Scientist: The target is a MIP18 family-like domain-containing protein from a Spirochaetales bacterium: MTEEMKRKIDSVLERVKDPETFRSVAELGLVGKVSYSEKEKKLLVVLDIEEPRHPCFVCGVVTATIRRSLMRDLKAEFEKEFPALTVEVV

The starting antibody Fv, numbered sequentially along each chain, is: VH: EVQLVESGGGLVKPGGSLRLSCAASGFTDPLNKMNWVRQAPGKGLEWVGRINVLSERYPTDYAAPVKGRFTISRDDSKNTLYLQMNSLKSEDTAVYYCTTKDYDYNRYYWFDYWGQGTLVTVSS VL: QSVLTQPPSVSGAPGQRVTISCTGSSSNIGAGNVVYWYQQLPGTAPKLIIYGNSNRASGVPDRFSASKSGPSASLAITGLQAEDEADYYCQSRDSSEINVWVFGTGTKVTVL

Co-folded model of the target and the binder:
Amino acid sequence: MTEEMKRKIDSVLERVKDPETFRSVAELGLVGKVSYSEKEKKLLVVLDIEEPRHPCFVCGVVTATIRRSLMRDLKAEFEKEFPALTVEVV
Amino acid sequence: EVQLVESGGGLVKPGGSLRLSCAASGFTDPLNKMNWVRQAPGKGLEWVGRINVLSERYPTDYAAPVKGRFTISRDDSKNTLYLQMNSLKSEDTAVYYCTTKDYDYNRYYWFDYWGQGTLVTVSS
Amino acid sequence: QSVLTQPPSVSGAPGQRVTISCTGSSSNIGAGNVVYWYQQLPGTAPKLIIYGNSNRASGVPDRFSASKSGPSASLAITGLQAEDEADYYCQSRDSSEINVWVFGTGTKVTVL
């Protein structure tokens, strides 16, 4: 993984925000792993969300909604930085 | 085969300082979130702190008993995690582990890696 | 300093079920924070067995299960085997600060 790629990855992790706290995924530690496969031209982003993070009246629904929002935002921002790569967020 | 190896433990007097290292090998990507966990002899586990994944800035978080005295850092060029311990107290006596969680992409399960631990003894 | 309370020991005969309680407070498990469980075999480093309240880590047999209710969590081991003799720790986030974690006091499981 090149230094340029690392800077682009860091940039995404700093600008994608948690929708409840408005703090970055990097600050909150919500991404557990970012892996690059040159052979597959793939970037794998693995979430590590410690649920529930907000007091939740219906905890499972709120947590799933937050997770879905972060997956969408991370995928979109990584695709902007790496248009030639397949981006998978899990 | 991922491996974590702690080193730098030893005997130190109260008020002293010590720097622990955690050498990582077998990783194909940059180190992920890394934690320090300690275990006093004959006692339970205690979370010490962690460092996040950013290559240029590494957000850190600490347990209350060590905040302001301990500093976690990492050097990705050496695949090494550090714990700088200052103003050591007798209650800091423990085996210190470094640990990280990883994701088994094929089985869709989390698992973890731990080092063997390094003993720090704070005694006059 | 916050801590999650566990019984010091539990025991069972081979093939039996044992449960380990993990009692927290309104600042950790009672705040709705997730619970992790670790197994520590004698003389070894700990190993993650449960994450996200009830999910088994990779390679963990299905006789291990866990649940959470209110400020408490529980680990169950069915079909108890000799190799299950170990110390077990729960862990949860403590919401008094962002990104702070606490372990339980630990439970020794003895196979009779």

How does it sit?

Colleague: The heavy-chain loops span a target helix around Asp10 and strands around Lys33 and Val46, while the light chain meets target Glu27 and Glu50. All structures and outcomes here are computed, not measured.

Scientist: What about methionine in place of heavy-chain Val53 and lysine in place of heavy-chain Ser55?

Colleague: The valine grazes target Leu13 and Val31; the serine hydrogen-bonds to target Asp10. Predicted binding is much weaker, with no reliable pose. The longer side chains may not fit.

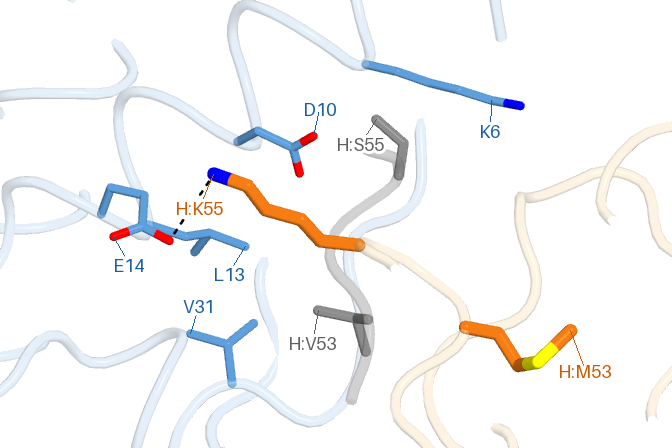
Heavy-chain Met53 and Lys55 near target Asp10, Leu13 and Val31, with old side chains gray, new ones orange and target residues blue. Dashes in these pictures mark polar contacts in a single prediction; the text goes by what most predictions agree on, which may be fewer bonds.

Scientist: And tyrosine in place of heavy-chain Asp29, with lysine in place of light-chain Asn99?

Colleague: The originals hydrogen-bond to target Ser35 and the Glu27 backbone, respectively. This step scores far below the baseline. Its placement is uncertain, so losing those bonds is only a possible cause.

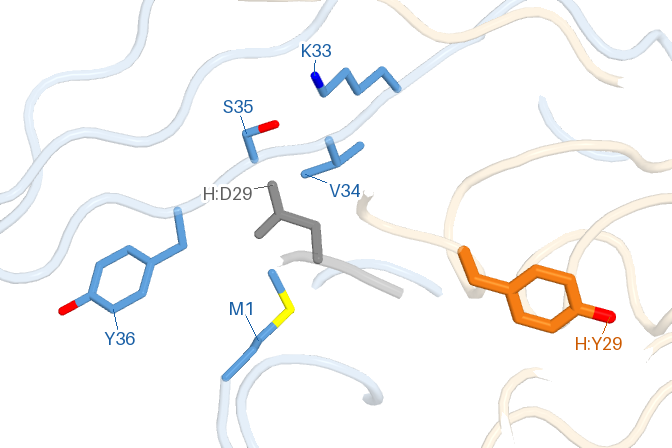
Heavy-chain Tyr29, overlaid on the earlier pose, near target Met1 and Ser35.

Scientist: Tyrosine in place of heavy-chain Asn32, and arginine in place of light-chain Trp101?

Colleague: The asparagine touches target Lys33 and bonds to the Gly32 backbone; the tryptophan rests on target Glu50. The pair is predicted to stabilize the complex and becomes the baseline. Tyrosine keeps the Lys33 contact, while arginine brushes target Glu51. Positive charge may suit that acidic loop, though either mutation could be responsible.

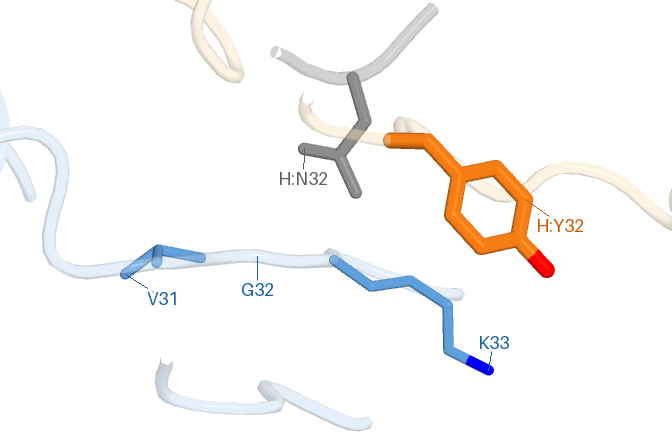
Heavy-chain Tyr32 beside target Gly32 and Lys33.

Scientist: How about lysine in place of heavy-chain Arg57 and leucine in place of light-chain Ile98?

Colleague: The arginine forms a salt bridge with target Glu14; the isoleucine skims target Arg23 and Leu28. The variant is predicted to bind more weakly. Leucine still skims Arg23, and lysine touches Glu14 without the bridge, perhaps lacking arginine's reach.

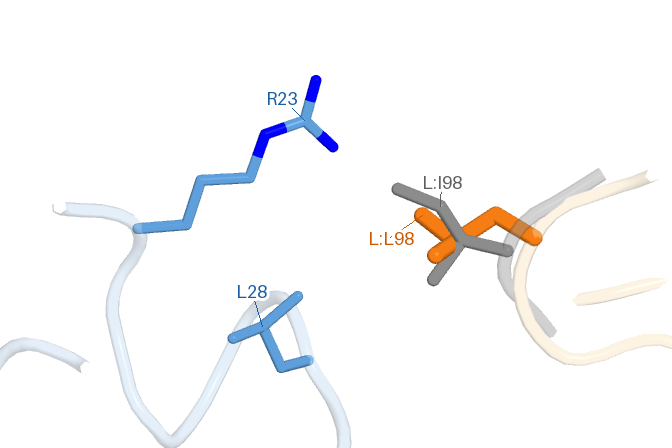
Light-chain Leu98 near target Arg23 and Leu28.

Scientist: Leucine in place of both light-chain Gly32 and Tyr36?

Colleague: These lightly touch target Pro52 and Glu50, respectively. The mutations are expected to reduce affinity sharply. Light-chain Leu32 meets target His54, Pro55 and Cys56, but the pose shifts and heavy-chain Asp29 and Pro30 lose contacts. The added bulk may displace the antibody.

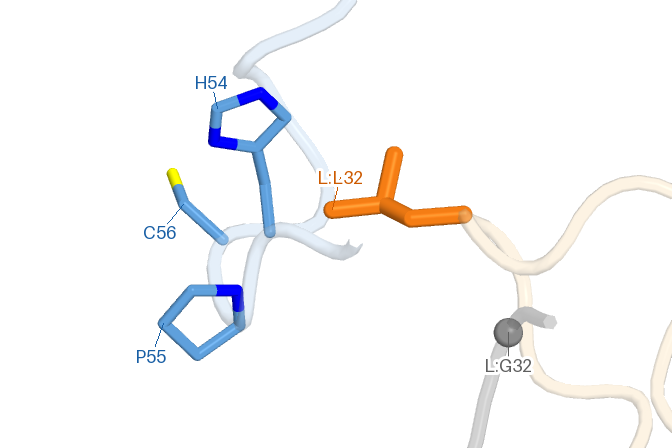
Light-chain Leu32 with target His54, Pro55 and Cys56.

Scientist: Serine in place of heavy-chain Asn52, plus aspartate in place of heavy-chain Tyr58?

Colleague: The asparagine grazes target Ala26 and Gly29; the tyrosine lies against target Ala26 and Glu27. This scores far below the baseline, without a dependable pose. Trading a ring for negative charge beside Glu27 is plausibly unfavorable.

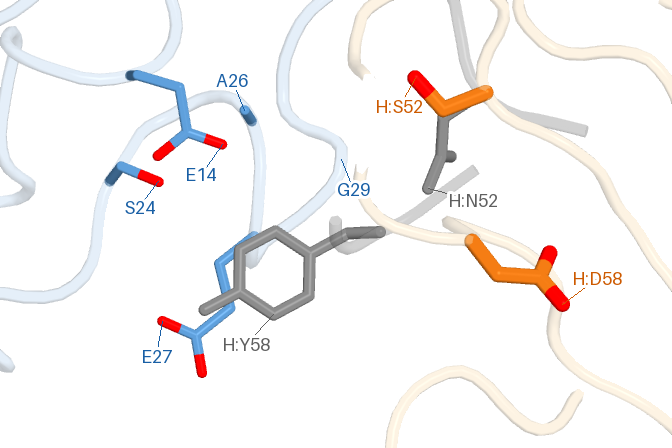
Heavy-chain Ser52 and Asp58, overlaid on the earlier pose, near target Ala26, Glu27 and Gly29.

Scientist: What of three heavy-chain mutations: tyrosine in place of Leu31, asparagine in place of Tyr32 and lysine in place of Phe111?

Colleague: Leu31 touches target Met1 and shares a backbone hydrogen bond with target Val34. Tyr32 contacts target Lys33, and Phe111 has no lasting target contact. Predicted binding is stronger, so all three carry forward. Tyr31 keeps the leucine's contacts and adds packing and a hydrogen bond with target Lys6, while Asn32 retains Lys33 and Lys111 stays clear. The Lys6 contact may explain the gain, but this step doesn't isolate it.

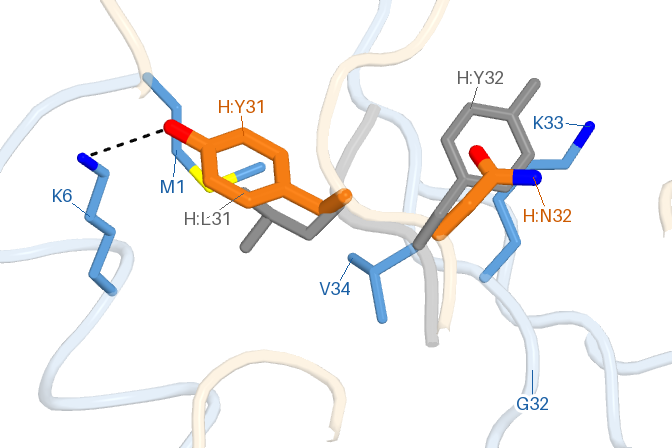
Heavy-chain Tyr31 and Asn32 with target Met1, Lys6, Lys33 and Val34.

Scientist: Serine in place of heavy-chain Asn32, aspartate in place of light-chain Gly32 and arginine in place of light-chain Asn33?

Colleague: The first rests on target Lys33, the second brushes target Pro52, and the third has no steady partner. The set is predicted to destabilize the complex greatly. Serine and aspartate only graze the target, arginine stays unengaged, and heavy-chain Leu54 loses target Lys6 and Val34. Looser packing may be the cost.

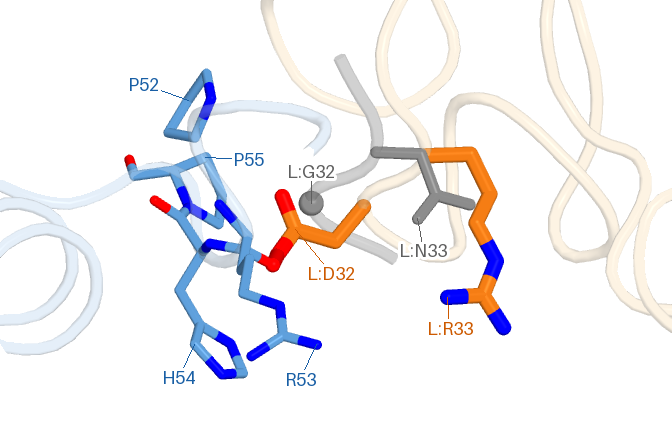
Light-chain Asp32 and Arg33 near target Pro52 and Pro55.

Scientist: Isoleucine in place of heavy-chain Val53, arginine in place of heavy-chain Tyr58 and glycine in place of light-chain Asn99?

Colleague: On the target, the valine contacts Val31 and Val34, the tyrosine covers Glu14, Ala26 and Glu27, and the asparagine bonds to the Glu27 backbone. Predicted binding is weaker. In a shifted pose, isoleucine meets target Leu13 and Val31, but arginine and glycine hold nothing, which probably outweighs that packing.

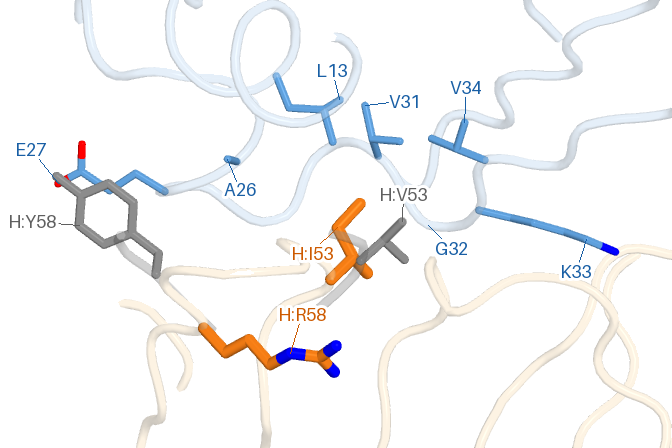
Heavy-chain Ile53 and Arg58 with target Leu13, Glu27 and Val31.

Scientist: And arginine in place of heavy-chain Tyr103, with proline in place of light-chain Ala31?

Colleague: The tyrosine skims target Lys33 and Val46, the alanine target His54. The variant scores far below the baseline and cannot be placed reliably. Such faint contacts don't explain the drop.

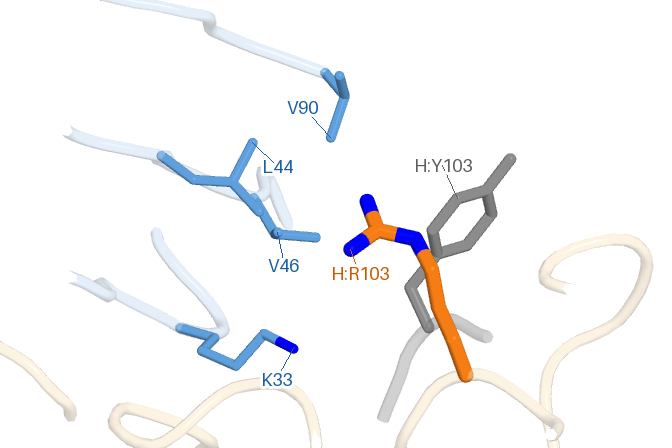
Heavy-chain Arg103, overlaid on the earlier pose, near target Lys33 and Val46.

Scientist: Arginine in place of heavy-chain Tyr58 again, now with asparagine in place of light-chain Arg93?

Colleague: The tyrosine covers target Glu14, Ala26 and Glu27; Arg93 lacks a steady target contact. This is expected to reduce affinity. Asparagine gains a hydrogen bond to target Glu50, but Arg58 again sits unengaged, suggesting that opposite charge cannot replace the ring's packing.

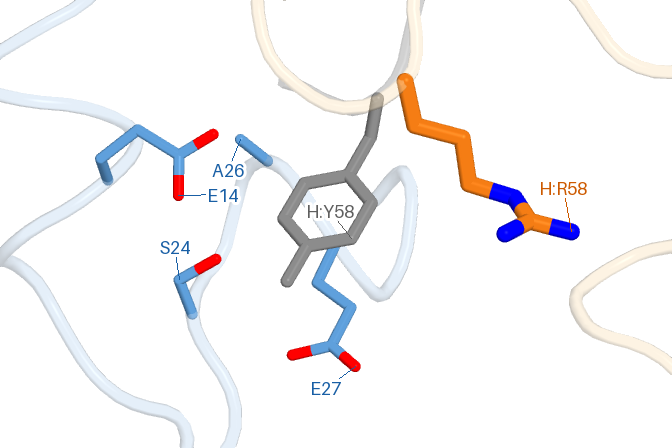
Heavy-chain Arg58 with target Glu14, Ala26 and Glu27.

Scientist: Aspartate in place of heavy-chain Asn32, and histidine in place of light-chain Tyr36?

Colleague: The originals lie against target Lys33 and Glu50, respectively. Predicted binding is far weaker. Histidine contacts target Ile49 and Glu50, but aspartate only grazes Lys33, and the heavy-chain backbone bonds to target Gly32 and Val34 disappear. Disrupting that pairing is a likely cause.

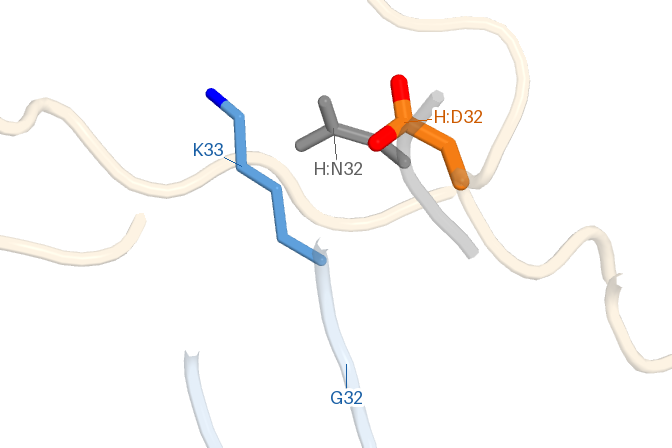
Heavy-chain Asp32 beside target Gly32 and Lys33.

Scientist: In the heavy chain, phenylalanine in place of Tyr31, methionine in place of Lys101 and serine in place of Tyr105?

Colleague: Tyr31 engages target Met1, Lys6 and Val34, Lys101 pairs with target Asp48, and Tyr105 rests on target Leu44. This design is predicted to bind much more weakly. Phenylalanine and methionine make no lasting contact, and serine hardly reaches Leu44. Any of those losses could contribute.

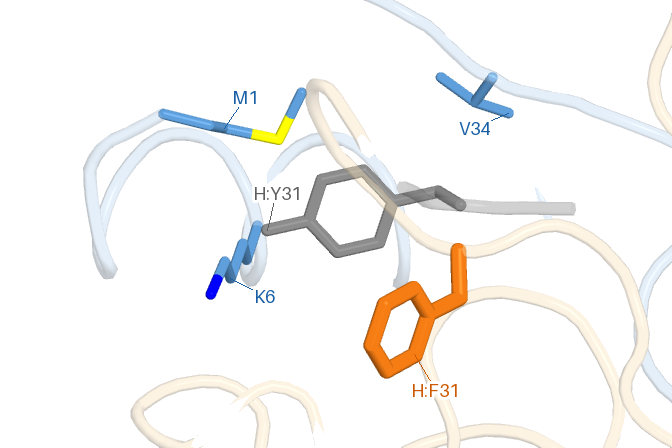
Heavy-chain Phe31 with target Met1, Lys6 and Val34.

Scientist: Tryptophan in place of heavy-chain Tyr31, asparagine in place of heavy-chain Asp102 and tyrosine in place of light-chain Arg93?

Colleague: Tyr31 has those same partners, Asp102 forms a salt bridge with target Lys33, and Arg93 is unengaged. The step scores far below the baseline, with no trustworthy pose. An oversized ring or the neutralized aspartate could be responsible.

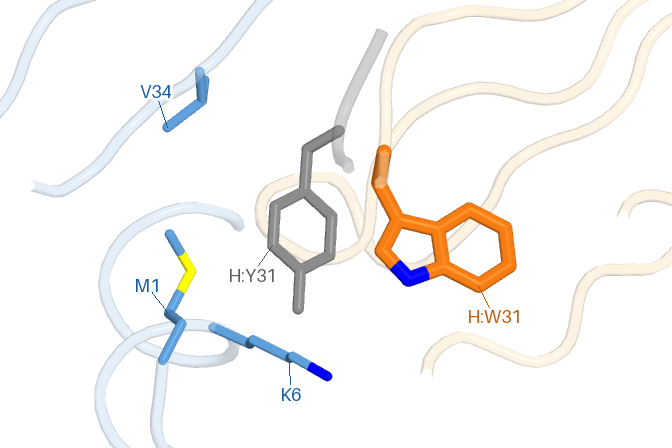
Heavy-chain Trp31, overlaid on the earlier pose, near target Met1, Lys6 and Val34.

Scientist: Glutamine in place of heavy-chain Glu56, and lysine in place of light-chain Arg101?

Colleague: The glutamate's backbone bonds to target Asp10, putting two negative charges close together; the arginine pairs with target Glu50. The mutations are expected to enhance affinity, and both are kept. The pose shifts: glutamine retains the bond and packs against Asp10, while lysine bridges to target Glu51. Relief of repulsion, the new pairing or both may help.

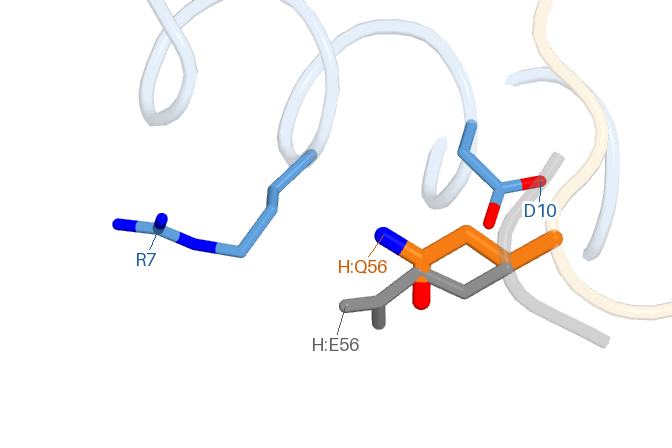
Heavy-chain Gln56 near target Arg7 and Asp10.

Scientist: Which design comes out best?

Colleague: That one, which scores far above the start and has a confidently predicted interface. It carries heavy-chain Tyr31, Gln56 and Lys111, plus light-chain Lys101: VH: EVQLVESGGGLVKPGGSLRLSCAASGFTDPYNKMNWVRQAPGKGLEWVGRINVLSQRYPTDYAAPVKGRFTISRDDSKNTLYLQMNSLKSEDTAVYYCTTKDYDYNRYYWKDYWGQGTLVTVSS VL: QSVLTQPPSVSGAPGQRVTISCTGSSSNIGAGNVVYWYQQLPGTAPKLIIYGNSNRASGVPDRFSASKSGPSASLAITGLQAEDEADYYCQSRDSSEINVKVFGTGTKVTVL

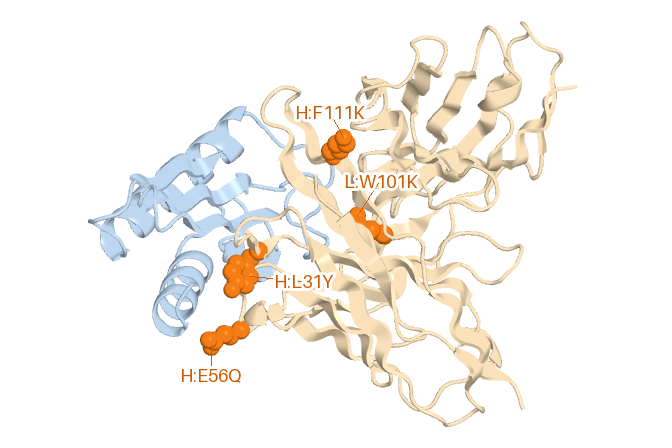
The final complex, with the target pale blue, the binder pale orange and side chains that differ from the start as orange spheres.

Scientist: So what does this target want?

Colleague: The mutations come in groups, so individual preferences are inferred. In the heavy chain, the predictions favor tyrosine at 31 against target Met1 and Lys6, and asparagine or tyrosine at 32, with backbone bonds to target Gly32 and Val34 preserved. They also favor hydrophobic heavy-chain Val53 and Leu54, and aromatic rings at heavy-chain 58, 103, 105 and 110.

Charges look best when paired: heavy-chain Arg57 with target Glu14, heavy-chain Lys33 and Lys101 with target Asp48, heavy-chain Asp102 with target Lys33, and light-chain Lys101 with target Glu51. Neutral heavy-chain Gln56 appears to suit target Asp10. The predictions argue against charge at heavy-chain 58, serine or aspartate at heavy-chain 32, and enlarging light-chain Gly32.